Antibody substitutions against a bacterial MoaD/ThiS family protein

Target, a bacterial MoaD/ThiS family protein: MLTVRLTPHLKRFFPVPDEVQVDATTLPEMVQRLDDLWPGLGFYVVDERGALRENVAIWVDGTRLLDRSRFGEPVRDGAVVHVMQALSGG

Starting antibody Fv, with each chain numbered sequentially: VH: EVQLVESGGGLIQPGGSLRLSCAASGLTLRYFVMSWVRQAPGKGLEWVSVLYIGGNTYYAGSVKGRFTISRDNSKNTLYLQMNSLRAEDTAVYYCARIMLGGEMDVWGQGTTVTVSS VL: DIQMTQSPSSLSASVGDRVTITCRASQSVGNYLNWYQQKPGKAPKLLIYAVSFLESGVPSRFSGSGSGTDFTLTISSLQPEDFATYYCQQDYDLEPITFGPGTKVDIK

Structure prediction before any mutation:
Amino acid sequence: MLTVRLTPHLKRFFPVPDEVQVDATTLPEMVQRLDDLWPGLGFYVVDERGALRENVAIWVDGTRLLDRSRFGEPVRDGAVVHVMQALSGG
Amino acid sequence: EVQLVESGGGLIQPGGSLRLSCAASGLTLRYFVMSWVRQAPGKGLEWVSVLYIGGNTYYAGSVKGRFTISRDNSKNTLYLQMNSLRAEDTAVYYCARIMLGGEMDVWGQGTTVTVSS
Amino acid sequence: DIQMTQSPSSLSASVGDRVTITCRASQSVGNYLNWYQQKPGKAPKLLIYAVSFLESGVPSRFSGSGSGTDFTLTISSLQPEDFATYYCQQDYDLEPITFGPGTKVDIK
């Protein structure tokens, strides 16, 4: 079970709460669970090939995912995941 | 490969009607915010209409009440129904996908509407 | 509605020149500012989103800066393929989305 916090930018397009609980063990699975709840949301996080979009940043338990090749790796049960817009200066 | 292709433009008299189509491939339209943007000959870009994922629609003041944006999910096609056409509606009409930051990352090549008596 | 203006309306420059295009909004749009390139007879192409992020495949000679009401697009070394009209666009208010009037860049 992951706690997911979503960027306010998504509220422009989807009726999402600030925080939601999802049953997932990986970030791609988390994205699928979010898309199940709000159809179309997953495509605003990953592209048509399933890769994380360049304008999206993810933090897991306060640590930014810097190596995007690790997007598919397992995430600990109870982790807090932030889905945010990537900021300039990276 | 994501692609948008507009069709349905043509020559029409003032007061007439046209329906434009925007066929999508490589994306599923119902999952995205979609927009129509037009460009009169020799002029800049003008936003026309937007269709949100939940079905809400909004229009520029110059077309409100005359134009209707819609989609057919089974055909993966966006539409613009244009009624009571005027000479000032003469333009190239583009459809575009709106992404998270409000940017339009995918555009069709456009279809030309000419309204002339 | 948020009015967008651009300066200059047109310019001519030589290959290799640094070119700067200015965009101004009638009220703050925060970082909700995008730039498009349009070549004659073609659809617009997204260059920069959220002020300063380059779209995939856009050459690094393009850069964006600014915030609030004043924004710039810079081409650090103008190339022949950069002959086009450039539009800024705000998306702070999506109803309506508004574009600048465009800046035409001609290469000498």

Every structure and binding effect described here was predicted by computer, not measured.

Mutant 1. With heavy F32E, R97H, M99L and E103S, predicted binding trailed far behind the baseline, the best design so far. Heavy F32 had packed against target F43 and Y44, heavy M99 against target Y44 and R53, and heavy R97 had formed a salt bridge with target E48. The mutant could not be placed reliably, but putting a charge beside aromatic rings and giving up an ion pair were both plausible costs.

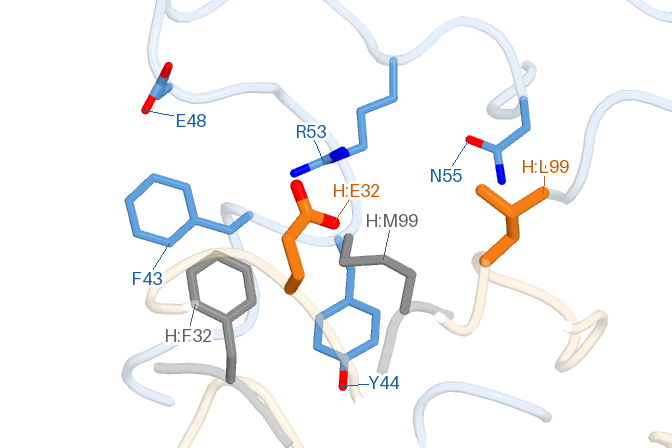
Heavy M99L and F32E near target F43, Y44 and R53, with old side chains gray, new ones orange and target residues blue. Each close-up shows one of several predicted models, with close polar atoms joined by dashes; a bond that most other predictions lack is treated as absent in the text.

Mutant 2. As a result of light E55Q, predicted affinity was essentially neither gained nor lost. Neither side chain made lasting contact with the target, which probably explained why the charge was dispensable.

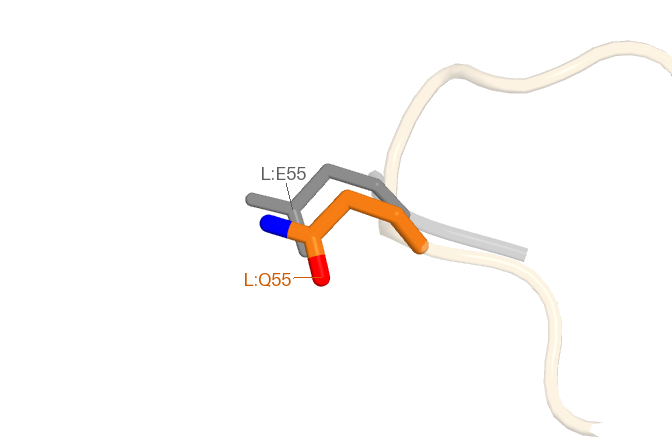
Light E55Q, with no target residue close enough to draw.

Mutant 3. Heavy Y31R sent predicted affinity down. This CDR-H1 tyrosine had rested on target P39, G40 and F43, and the arginine version gave no trustworthy pose. A flat ring probably suited that nonpolar surface better than a flexible, charged side chain.

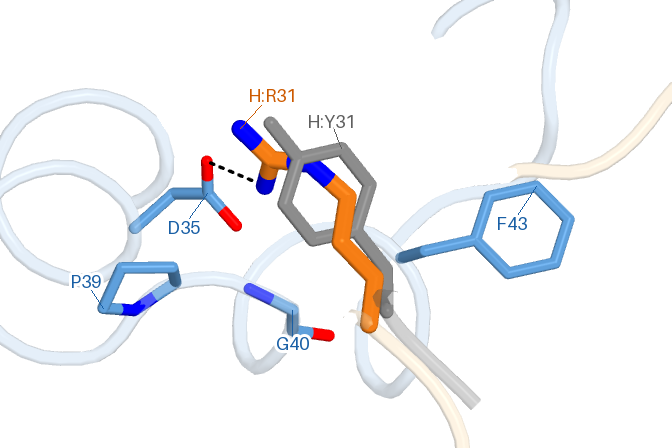
Heavy Y31R near target D35, P39, G40 and F43.

Mutant 4. For light N31S, modelled binding resembled that of the baseline. Neither of these small polar side chains engaged the target consistently, so there was apparently little to lose.

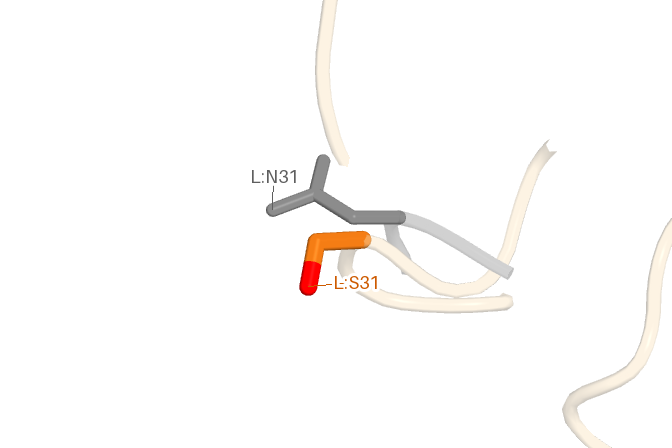
Light N31S, with no target residue within drawing range.

Mutant 5. As a result of heavy Y31R, V33A and I98V with light V29I, predicted affinity was lost. Heavy V33 had packed on target F13, and both it and heavy I98 had made backbone hydrogen bonds to target Y44; light V29 had no stable contact. The new pose was uncertain, and heavy Y31R, unfavorable by itself, could have accounted for the decline.

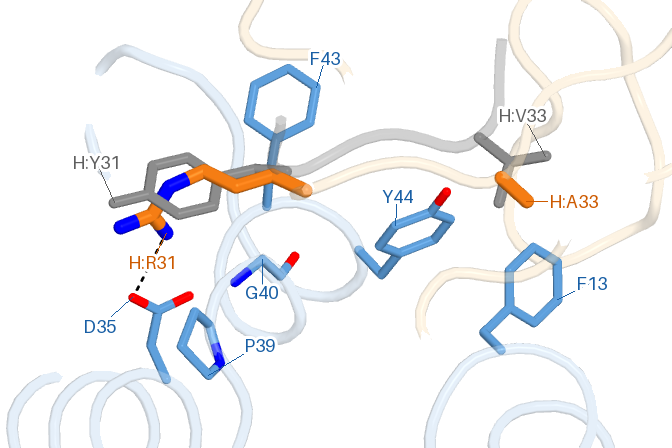
Heavy Y31R and V33A near target F13, P39, F43 and Y44.

Mutant 6. Heavy G101E moved predicted affinity up. The CDR-H3 glycine had only grazed target R12, whereas glutamate reached a hydrogen bond with target Q85. Neighboring heavy L100 also gained a backbone hydrogen bond to target R12. A long hydrogen-bond acceptor seemed to suit this polar patch, and the mutant became the baseline.

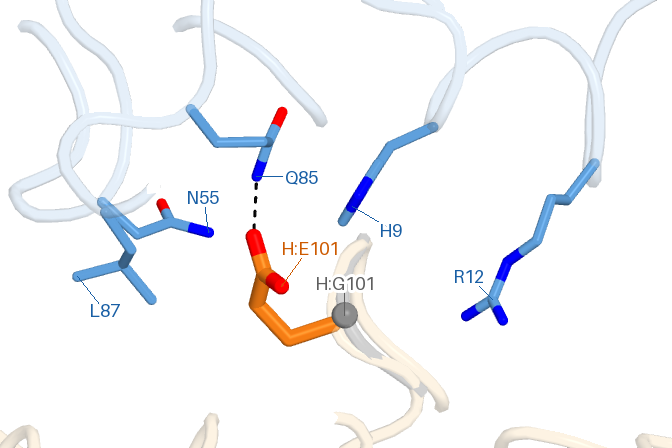
Heavy G101E near target H9, R12 and Q85.

Mutant 7. With heavy I98L and M99L plus light Y32F, computed binding fell far short of the baseline. Heavy L98 packed on target F13 in place of the backbone bond to target Y44, and heavy L99 shifted from target Y44 and R53 to F43. Light F32, lacking a hydroxyl, still touched target H9 but lost the hydrogen bond. The salt bridge from light D91 and the backbone bond from heavy L100, both to target R12, also disappeared. These conservative substitutions together appeared to reseat the interface, with new packing failing to repay the lost bonds.

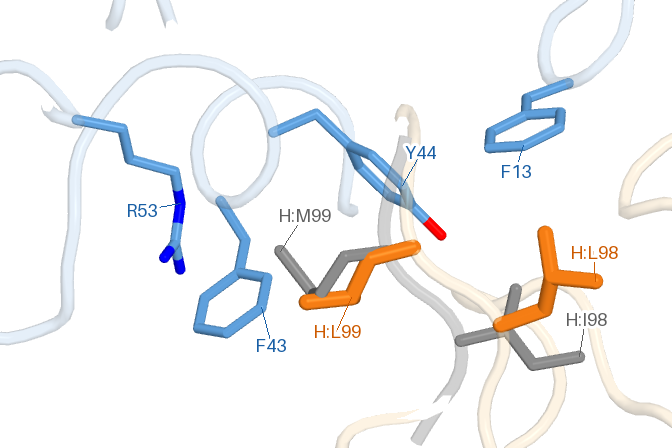
Heavy M99L and I98L near target F13, F43, Y44 and R53.

Mutant 8. Heavy Y31Q and R97K with light Y32T and Y49H brought a large loss of predicted affinity. The replaced tyrosines had covered target P39, G40 and F43 (heavy Y31), H9 and R12 (light Y32), and N55 (light Y49). Lysine retained the charge that had paired with target E48, though not arginine's shape. No dependable pose emerged, and no single cause could be isolated.

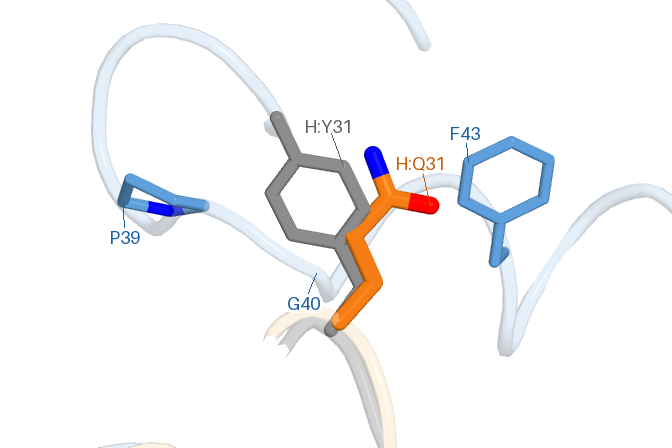
Heavy Y31Q laid onto the earlier design's pose, near target P39, G40 and F43.

Mutant 9. Heavy V33M, I98Y, M99Y and E101Y drove predicted affinity sharply down. Larger side chains replaced residues lying against target F13 and Y44, and the glutamate that had bonded to target Q85 was gone. Crowding was a reasonable guess, although the complex was too uncertain to show it.

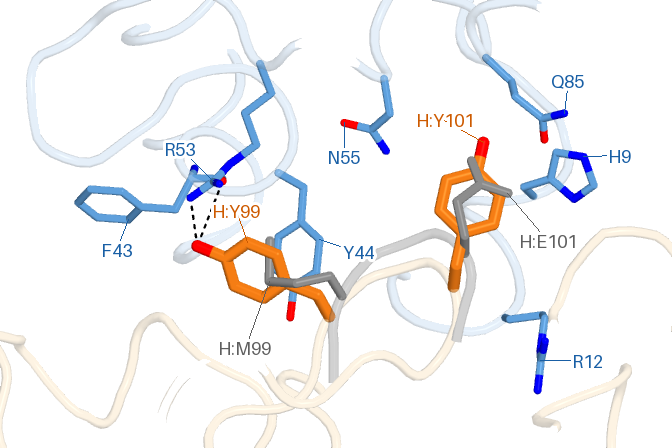
Heavy M99Y and E101Y near target R12, Y44, R53 and Q85.

Mutant 10. With heavy V33L and R97N plus light F53W, modelled binding lagged far behind the baseline. The side chains facing target F13 and L87 grew, while neutral asparagine could not reproduce the salt bridge to target E48. Without a credible pose, the effects of bulk and charge could not be separated.

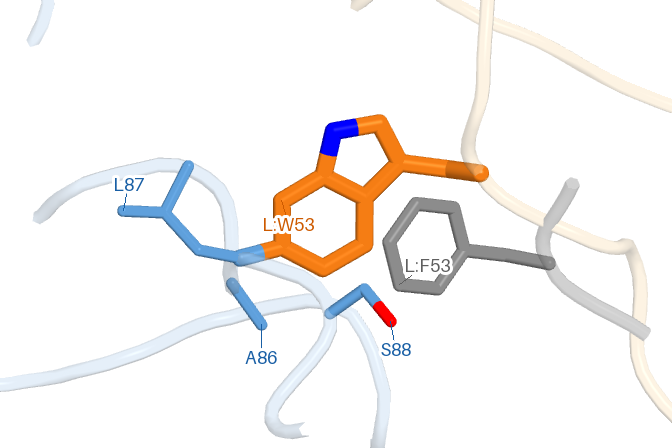
Light F53W near target A86, L87 and S88.

Mutant 11. As a result of heavy Y52W and M99Y with light F53Y, much predicted affinity was lost. The original residues had packed on target F13, Y44 and R53, and L87, respectively. Each replacement was bulkier and may have fitted poorly, but the mutant's placement remained unresolved.

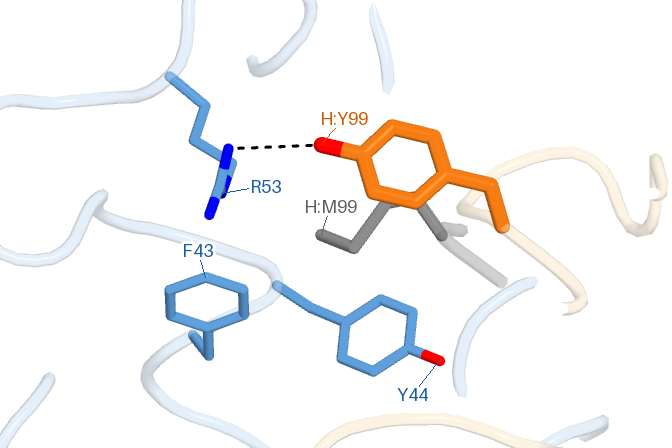
Heavy M99Y near target F43, Y44 and R53.

Mutant 12. Light Y32D left predicted affinity about level. The tyrosine had hydrogen-bonded to target H9 and packed on target H9 and R12. Aspartate merely brushed the histidine, and heavy L100 lost its packing on target F13. The contacts did not explain this tolerance, which suggested that the ring was dispensable. The baseline kept its tyrosine.

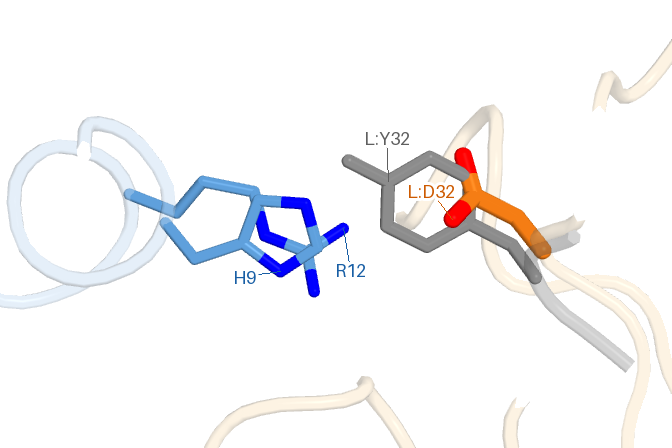
Light Y32D near target H9 and R12.

Mutant 13. With heavy R97Y and I98V plus light Y49R, predicted binding trailed the baseline by a wide margin, and no convincing pose was found. The positive partner of target E48 was removed, and arginine replaced the framework ring resting on target N55, possibly inviting repulsion from target R53. The position whose backbone had bonded to target Y44 changed too, so the cause stayed open.

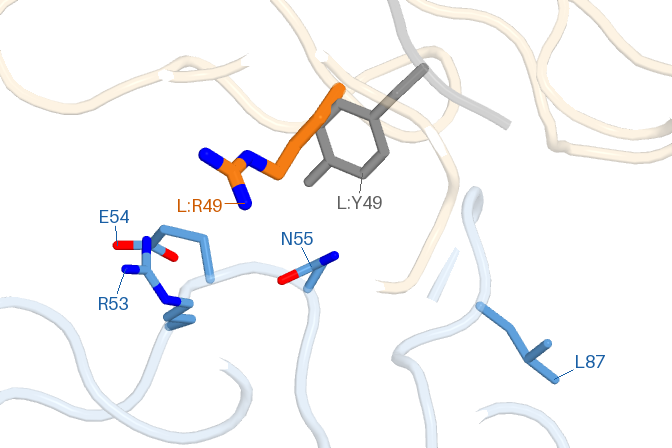
Light Y49R near target R53, E54, N55 and L87.

Mutant 14. Heavy Y52V, I53E and I98Y caused a large loss of computed affinity. In CDR-H2, heavy Y52 had packed on target F13, and heavy I53 on target F14 and Y44. Shrinking one and charging the other plausibly weakened this hydrophobic contact, though the added bulk at heavy 98 could also have mattered. The pose was unreliable.

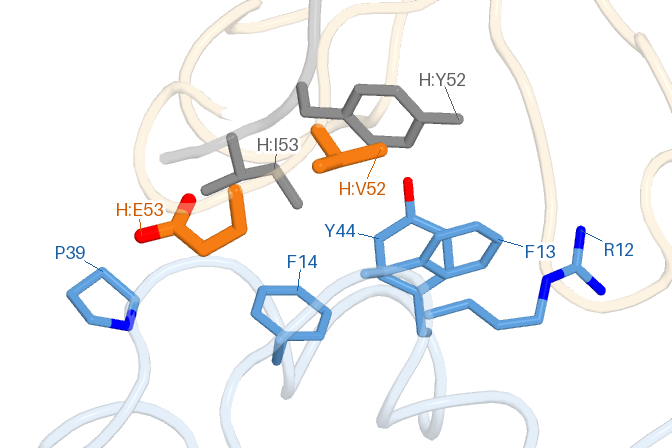
Heavy I53E and Y52V near target F13, F14 and Y44.

Mutant 15. Heavy G54K with light S52D and P96A raised predicted affinity. None of the original residues had held a target contact, and among the new ones only the lysine came close, skimming target P15. The contacts offered no clear explanation. All three substitutions entered the baseline.

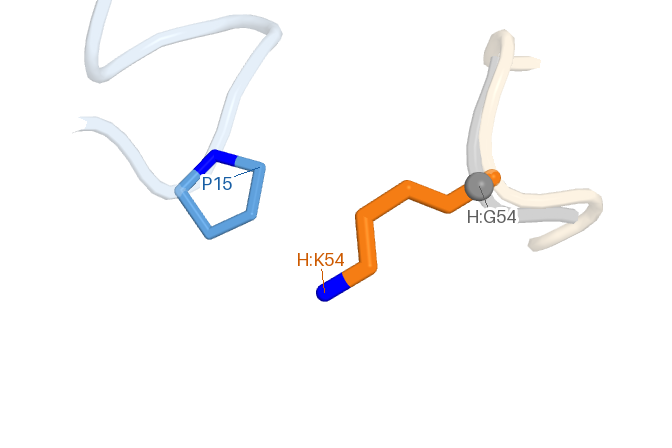
Heavy G54K near target P15.

Mutant 16. With heavy Y52F and light N31I, F53G and I97T, modelled binding surpassed the baseline. Heavy F52 kept the packing on target F13 without a hydroxyl, and light I31 added packing on target H9. Light G53 gave up the contacts with target A86, L87 and S88, while light 97 remained out of contact. Elsewhere, heavy E101 gained packing on target Q85 and heavy I53 lost target Y44. The new packing may have outweighed the losses, but no substitution could be credited alone. All four were carried forward.

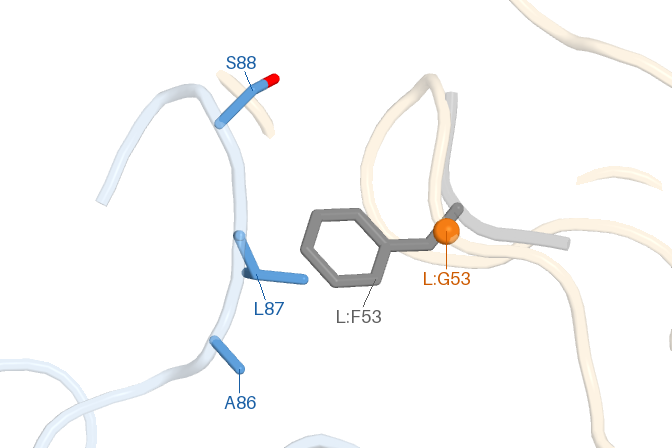
Light F53G near target A86, L87 and S88.

Mutant 17. As a result of heavy V33Y, I53T and E101N with light Y32G, predicted affinity dropped steeply. A large ring replaced the valine beside target F13, and polar threonine replaced the isoleucine on target F14. The shorter asparagine may have been unable to keep the hydrogen bonds to target H9 and Q85, and glycine removed the ring on target R12. With the pose in doubt, these remained possible causes only.

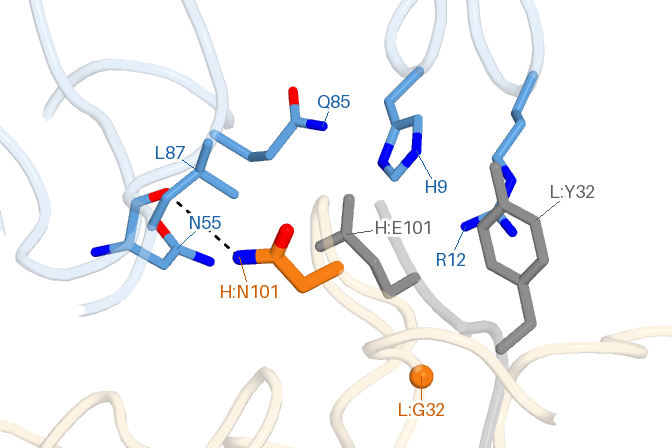
Heavy E101N and light Y32G near target H9, R12 and Q85.

The best design was mutant 16, carrying heavy Y52F, G54K and G101E with light N31I, S52D, F53G, P96A and I97T. Its predicted binding was far better than that of the starting antibody, and its interface was modelled with confidence.

Final sequence: VH: EVQLVESGGGLIQPGGSLRLSCAASGLTLRYFVMSWVRQAPGKGLEWVSVLFIKGNTYYAGSVKGRFTISRDNSKNTLYLQMNSLRAEDTAVYYCARIMLEGEMDVWGQGTTVTVSS VL: DIQMTQSPSSLSASVGDRVTITCRASQSVGIYLNWYQQKPGKAPKLLIYAVDGLESGVPSRFSGSGSGTDFTLTISSLQPEDFATYYCQQDYDLEATTFGPGTKVDIK

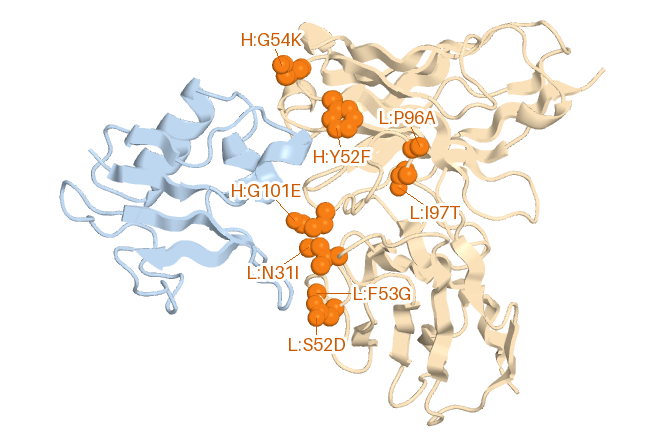
The final complex, with the target pale blue, the antibody pale orange and side chains differing from the start as orange spheres.

The predictions favored nonpolar cover for the target's L10, F13, F14, F43 and Y44. That meant aromatic rings at heavy 31, 32 and 52, and aliphatic side chains at heavy V33, I53, I98, M99 and L100, with the backbones of heavy 33 and 98 bonding to target Y44. Around this core, they favored matched polar partners: heavy R97 for target E48, light D91 for target R12, and heavy E101 for target Q85 and H9. Heavy G101E was the only gain traced to a single substitution. In the final model, light I31 also packed on target H9, and light D52 hydrogen-bonded to target S88.

The light chain looked more forgiving, tolerating aspartate at 32 and, in combination, glycine at 53. The predictions argued against arginine at heavy 31, and against combinations that added bulk or charge to the aromatic core or replaced heavy V33, R97, I98 or M99. Those four positions were never varied alone, so that warning applied to the combinations rather than to any one residue.